The target was coenzyme PQQ synthesis protein D (PqqD) from Actinomycetes.

Target sequence: MRVQRVPADDLLVRDGETALLVDGMAVRLSELSAAIYDLTEEMVEVERLARELEAHFGAPEGSTSMDATGHAVTELLRHGVLRSDP

Starting binder: MSEREVDEIAREVARELGDRVSYTPPDPALPWDGGPGILSIPEDALRRLPPPVRRFFRELLRRRR

Modelled complex:
């Protein structure tokens, strides 16, 4: 599975928070979601994304990096912040 | 703005706007500092929101032409 961020019409980053405009929605992202947004400028495999997030945040407690990344990606897809290939 | 303030605002906005707002709250049981936190609000509803939220998003909108 591969994902890419949907291009934002505007972007603001402050103190680890990210706010953006996309498809008529004003979206506020937490630190994890913002990191995923930064890492998905181009289409990327979720497995690679998981490795990059583990490098940035360390191994997740009580979960695998793939499961933690998959959950975050699922939520970002639901919000329209990411898109997936078919 | 603190995560507690965001959560209070998100829940209030969700009550007012219903399914027009989408909110994924941080969950302390999730890794990486509570996992994804995502709040999505229709741009055309921003003017009805409390001043702190309007000020935050208004700065974003004002910096665009």
């Amino acid at each position: 599975m591969r994902v890419q961020r949907v291009p934002a019409d505007d972007l603001l980053v402050r103190d680890g928070e990210t706010a953006l405009l996309v498809d008529g929605m004003a979206v506020r992202l937490s630190e994890l979601s913002a990191a995923i947004y930064d890492l998905t400028e181009e289409m990327v495999e979720v497995e690679r994304l998981a490795r990059e997030l583990e490098a940035h945040f360390g191994a997740p407690e009580g979960s695998t990096s793939m499961d933690a990344t998959g959950h975050a990606v699922t939520e970002l897809l639901r919000h329209g912040v990411l898109r997936s290939d078919p | 703005m603190s995560e507690r303030e965001v959560d209070e605002i998100a829940r209030e906005v969700a009550r007012e706007l219903g399914d027009r707002v989408s909110y994924t709250p941080p969950d302390p049981a999730l890794p990486w500092d509570g996992g994804p936190g995502i709040l999505s609000i229709p741009e055309d509803a921003l003017r009805r929101l409390p001043p702190p939220v309007r000020r935050f998003f208004r700065e974003l909108l004002r910096r665009r032409r």

All structures and binding effects here were predicted by computation, and none was measured.

## Trial 1: I41V+F56L

Binder Ile41, in a strand, made a backbone hydrogen bond to target Ala26, and helical Phe56 grazed target Glu17. The predicted effect was neutral, so the parent sequence stayed. Val41 kept the bond, which needs no particular side chain, and Leu56 brushed target Arg28.

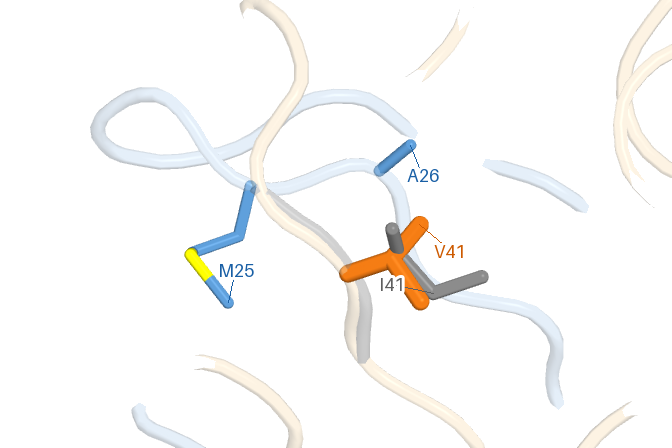
I41V beside target Met25 and Ala26, with the old side chain gray, the new one orange and target residues blue. The close-ups each come from a single predicted structure, whose polar contacts are dashed; only those that persist from model to model count as bonds in the text.

## Trial 2: Y23N+P36L+I41W

Binder Tyr23 skimmed target Arg78 and His79, loop residue Pro36 rested on target His71, Ala72 and Glu75, and Ile41 bonded to target Ala26. The calculation strongly disfavored the variant. No reliable complex emerged, perhaps because the loop lost proline's rigidity or tryptophan crowded the strand.

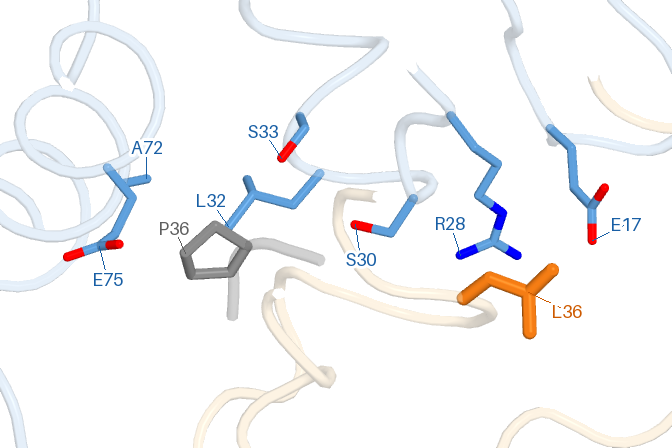
P36L overlaid on the parent's pose, near target Ser30, Ala72 and Glu75.

## Trial 3: R20E+E59R

Binder Arg20 lay marginally against target Met25, while helical Glu59 formed a salt bridge with target Arg14. By the score, the variant was level with the parent sequence, which was retained. Glu20 still grazed Met25, and Arg59 only brushed target Leu12, suggesting the bridge was dispensable.

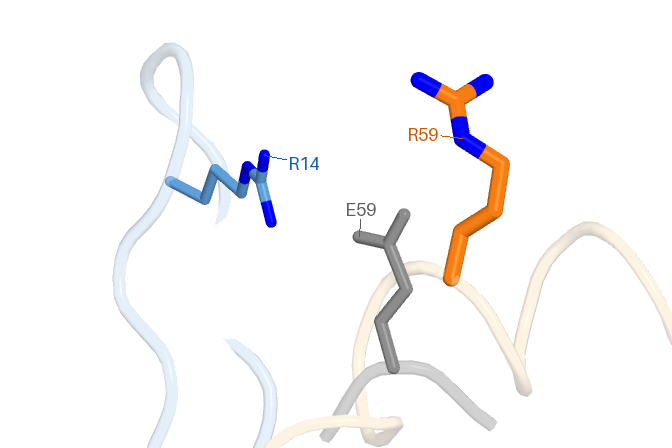
E59R beside target Arg14.

## Trial 4: S22F+S40A

Binder Ser22 and Ser40 hydrogen-bonded to target Arg78 and His79, respectively. The predicted effect was negative. Phe22 merely grazed His79, Ala40 settled against target Met25 and Val27, and binder Thr24 lost its bonds to target Glu75 and Arg78. The new nonpolar contacts apparently did not repay this damage to the polar network.

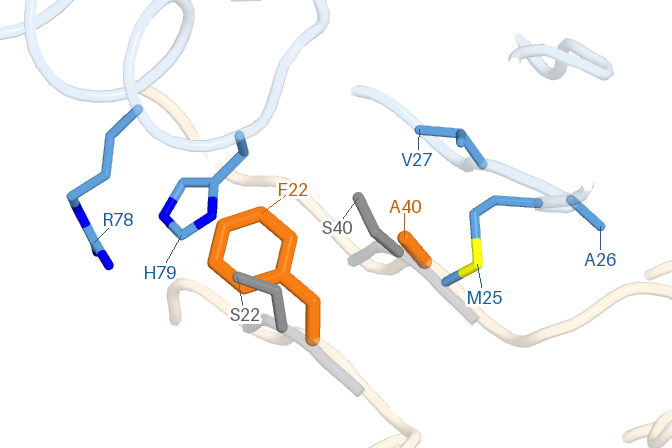
S40A and S22F near target Met25, Val27, Arg78 and His79.

## Trial 5: Y23E+L60I

Binder Tyr23 lightly touched target Arg78 and His79, and helical Leu60 nestled against target Asp10, Leu12, Ala19 and Leu20. The variant was far inferior by the score. Glu23 kept the light touches, but Ile60 reached only Leu12 and Ala19, and binder Val6 left target Arg28. Isoleucine, branching nearer the backbone, may have fitted this patch poorly.

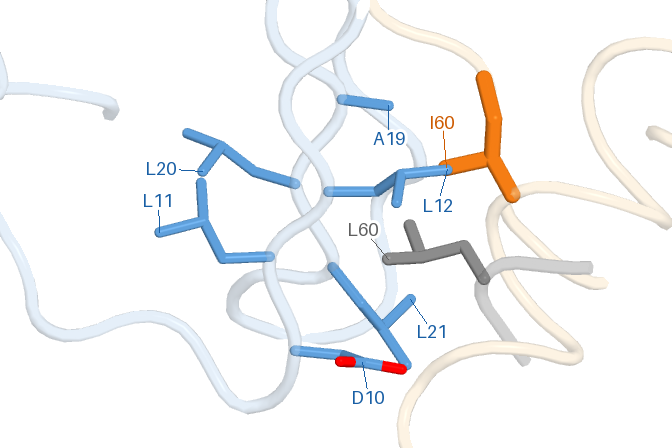
L60I near target Asp10, Leu12, Ala19 and Leu20.

## Trial 6: F56K+L61Y

Binder Phe56 grazed target Glu17, and Leu61, in the same helix, had no stable target contact. This pair was heavily disfavored by the calculation. Lys56 made no lasting contact, Tyr61 lay on target Ala19 and Ala26, and binder Leu60 exchanged target Asp10 for Glu17. The added ring may have displaced the helix.

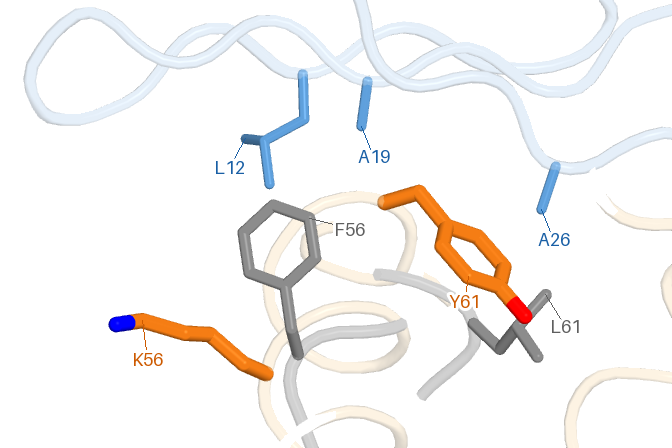
L61Y and F56K near target Leu12, Ala19 and Ala26, with the old binder overlaid on the new pose.

## Trial 7: S22P+E43A+L61F

Binder Ser22 bonded to target Arg78, Glu43 touched target Leu21 and bonded to the target Gly24 backbone, and Leu61 had no steady partner. The result was inferior by the score. Pro22 met target His79, and Ala43 kept only the backbone bond. Phe61 covered target Leu12, Ala19 and Leu20, while binder Leu46 left target Ala26 and Leu60 again left target Asp10. A ring at 61 possibly disturbed its neighbors' packing.

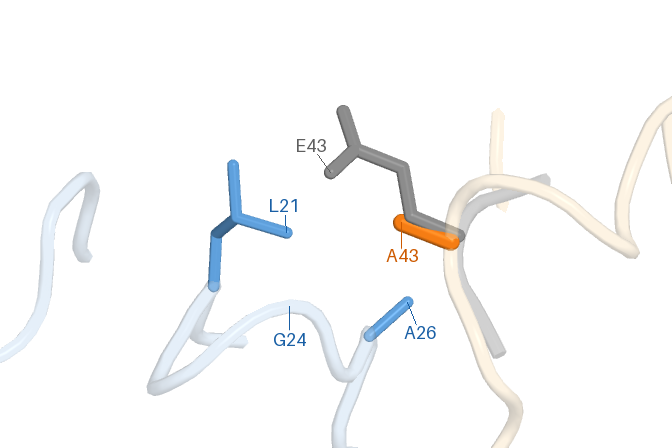
E43A near target Leu21, Gly24 and Ala26.

## Trial 8: L39V+F57V+L60Y

Binder Leu39 paired through its backbone with target Arg28, Phe57 lay on target Ala26, and Leu60 occupied the patch around target Leu12. The predicted effect was strongly negative. Binding geometry was left uncertain; shrinking 57 while enlarging 60 may have spoiled the helix's fit.

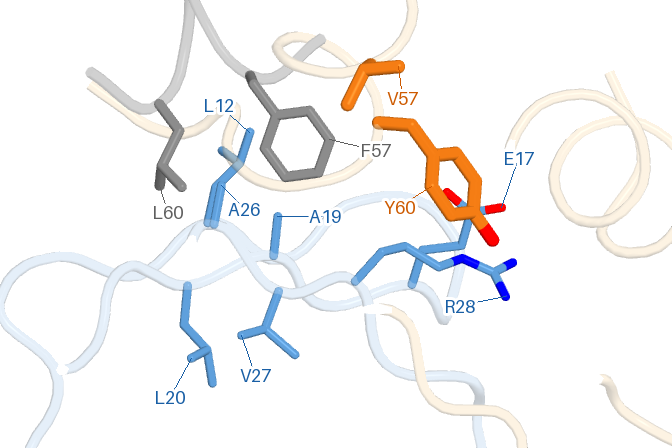
L60Y and F57V overlaid on the parent's pose, near target Leu12, Ala19 and Ala26.

## Trial 9: S40D+F56M+F57V

Binder Ser40 bonded to target His79, Phe56 skimmed target Glu17, and Phe57 contacted target Ala26. The calculation disfavored these mutations by a wide margin. It found no dependable arrangement. Losing the Phe57 ring was a shared suspect with trial 8, although burying a charge at 40 could also have been costly.

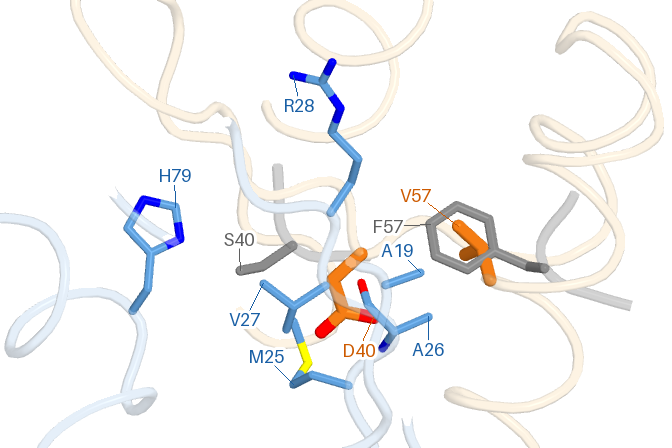
S40D and F57V overlaid on the parent's pose, near target Ala26, Val27 and His79.

## Trial 10: P26A+I41V+F56L

Binder Pro26, in a loop, had no persistent target contact; Ile41 bonded to target Ala26, and Phe56 grazed target Glu17. The variant was superior by the score and became the parent sequence. Val41 kept the bond, Leu56 leaned on target Arg28, and binder Ala26 stayed off the interface. Only P26A distinguished this from trial 1, so it apparently tipped the balance, perhaps by relaxing the loop.

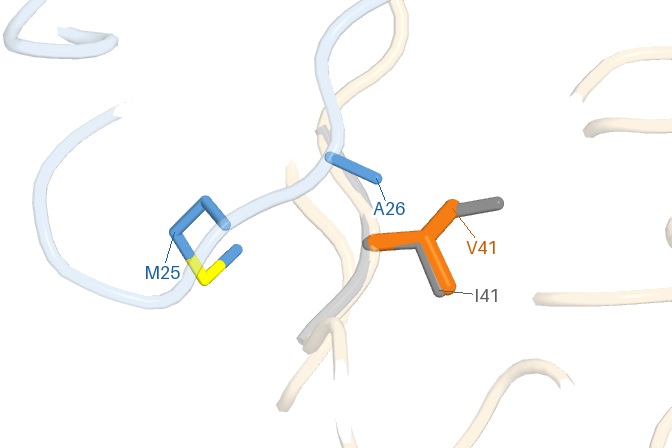
I41V beside target Met25 and Ala26.

## Trial 11: T24I+P36A+F57L

Binder Thr24 hydrogen-bonded to target Glu75, Arg78 and His79, and Pro36 sat on target His71, Ala72 and Glu75. Binder Phe57 now spanned target Ala19, Ala26, Val27 and Arg28. A large negative effect was predicted. The complex could not be placed reliably, plausibly because a bonding hydroxyl and two packing rings vanished together.

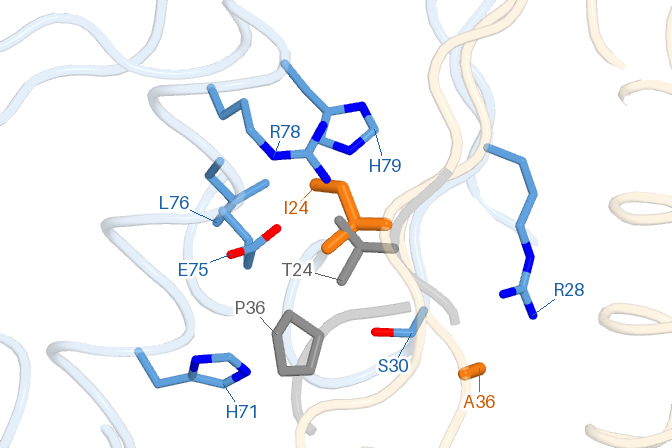
P36A and T24I overlaid on the parent's pose, near target His71, Glu75, Arg78 and His79.

## Trial 12: I38Y+E43L

Binder Ile38, in the strand, fitted against target Glu75, Leu76 and His79, while Glu43 contacted target Leu21 and Gly24. The score placed the variant far below the parent sequence. Leu43 preserved both contacts. Tyr38 touched target Leu29 and bonded to His79 but lost Glu75 and Leu76, and binder Ser40 lost its His79 bond. Tyrosine was probably too bulky for this site.

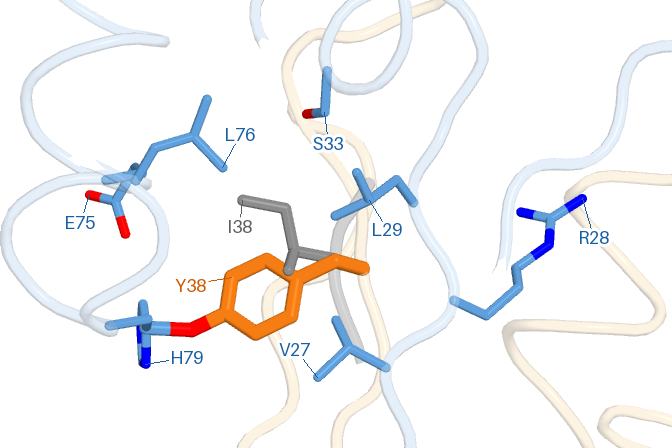
I38Y near target Leu29, Glu75, Leu76 and His79.

## Trial 13: A14R+S22P+E43A

Binder Ala14 lay off the interface in the first helix, Ser22 now only brushed target Arg78 and His79, and Glu43 contacted target Leu21 and Gly24. The calculation favored the combination, and it became the parent sequence. Binder Arg14 found no steady partner, and Ala43 kept only the Gly24 bond. Pro22 packed against target Met25 and His79, and binder Tyr23 gained a backbone bond to Arg78. Proline may have steadied this loop. The contrast with trial 7 cast suspicion on L61F, though A14R and the parent also differed.

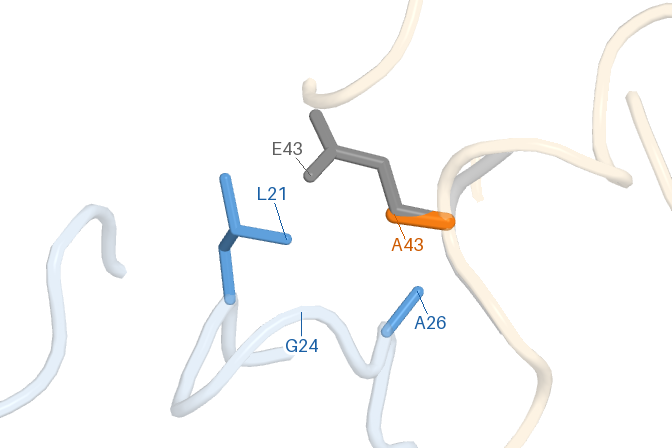
E43A near target Leu21, Gly24 and Ala26.

## Trial 14: A43D+F57Y+R63A

Binder Ala43 bonded to target Gly24, Phe57 covered target Ala26, Val27 and Arg28, and Arg63 formed a salt bridge with target Asp10. The variant proved much inferior by the score. With no trustworthy complex, the cause stayed open, but a buried hydroxyl at 57 or the missing bridge could have contributed.

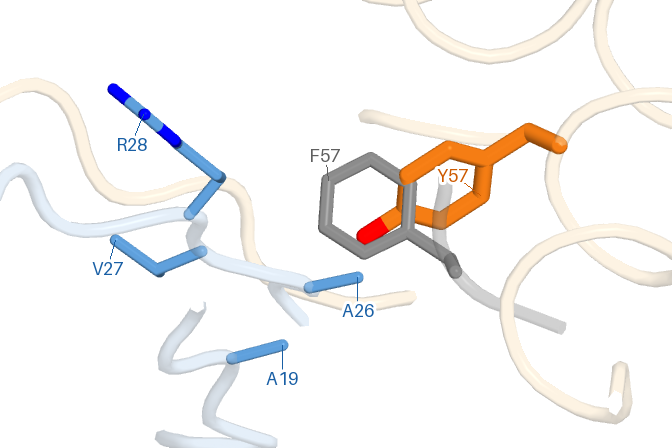
F57Y overlaid on the parent's pose, near target Ala19, Ala26, Val27 and Arg28.

## Trial 15: E3I+L39K+A43M

Binder Glu3 formed a salt bridge with target Arg28, Leu39 paired with that arginine's backbone, and Ala43 bonded to target Gly24. The predicted effect was sharply negative. No convincing binding mode remained. Removing an acid and adding a lysine near Arg28 may have turned attraction into repulsion.

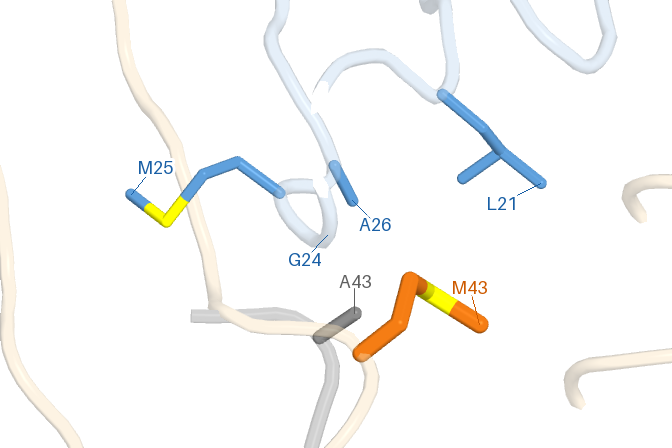
A43M near target Leu21, Gly24, Met25 and Ala26.

## Trial 16: V13A+E59R

Binder Val13, in the first helix, had no regular target contact, while Glu59 touched target Leu12 and bridged to target Arg14. The predicted effect was positive, and both mutations entered the parent sequence. Ala13 stayed off the interface, and Arg59 lay against Leu12 and Arg14 despite the like charges. Binder Tyr23, Leu46 and Leu60 each lost a contact. The contacts did not explain the gain, and neither mutation was tested alone.

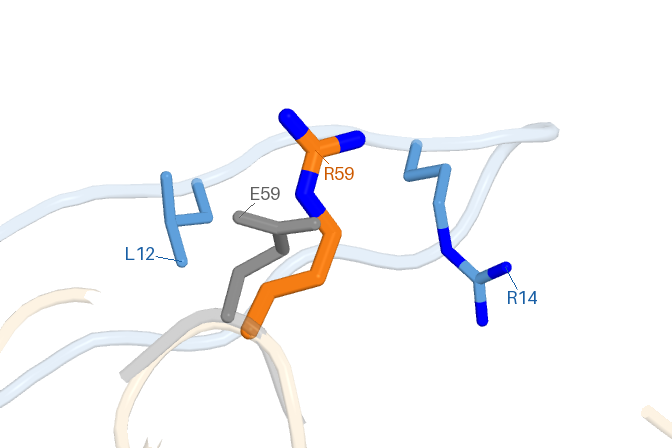
E59R beside target Leu12 and Arg14.

## Trial 17: P22I+G35A+R58A

Binder Pro22 rested on target Met25 and His79, Gly35 made a backbone bond to target Ser30, and Arg58 had no stable target contact. The calculation disfavored the change, leaving the parent sequence in place. Ile22 kept only His79, Ala35 met target Leu32, and Ala58 remained unengaged. Bonds to Ser30 shifted from binder Gly35 and Gly37 to Gly34 and Pro36, suggesting a less suitable loop shape.

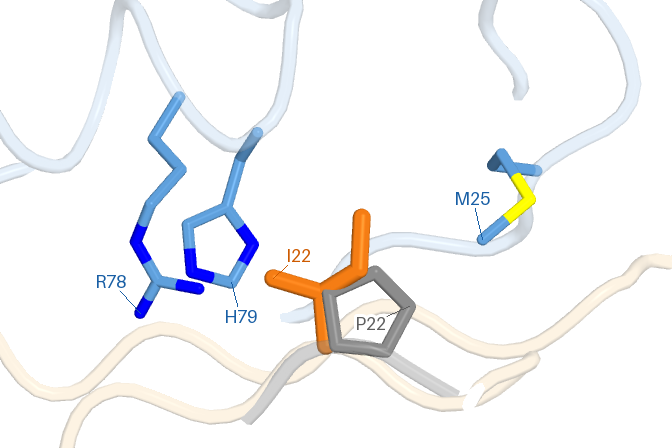
P22I near target Met25, Arg78 and His79.

## Final design and target preferences

The best design came from trial 16 and carried V13A+A14R+S22P+P26A+I41V+E43A+F56L+E59R. It was far superior to the start by the score, with a confidently predicted interface.

Final binder: MSEREVDEIAREARRELGDRVPYTPADPALPWDGGPGILSVPADALRRLPPPVRRLFRRLLRRRR

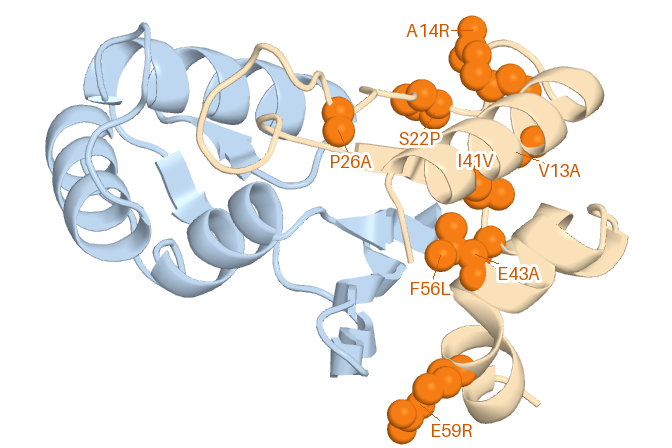
The final complex, with the target pale blue, the binder pale orange and side chains differing from the start as orange spheres.

The predictions favored a binder whose backbone at 37, 39, 41 and 43 paired with target Ser30, Arg28, Ala26 and Gly24, with valine tolerated at 41 and alanine at 43. Against the target helix bearing Glu75 and His79, they favored compact nonpolar residues (Pro22, Pro36, Ile38) and small hydroxyls (Thr24, Ser40). Binder Trp32, never varied, supplied a large ring against target Leu32, Leu53, Phe57 and Pro60.

On the target's strands, the preferred designs kept binder Phe57 and Leu60 for nonpolar packing, with Glu3 facing target Arg28 and Arg63 facing target Asp10. The bridge from binder position 59 appeared expendable.

The predictions argued against replacing binder Phe57 or Leu60, placing rings at 38 or 61, removing the hydroxyls at 24 or 40, and adding positive charge near target Arg28. Each warning rests on mutations made in combination, so individual blame remains an inference.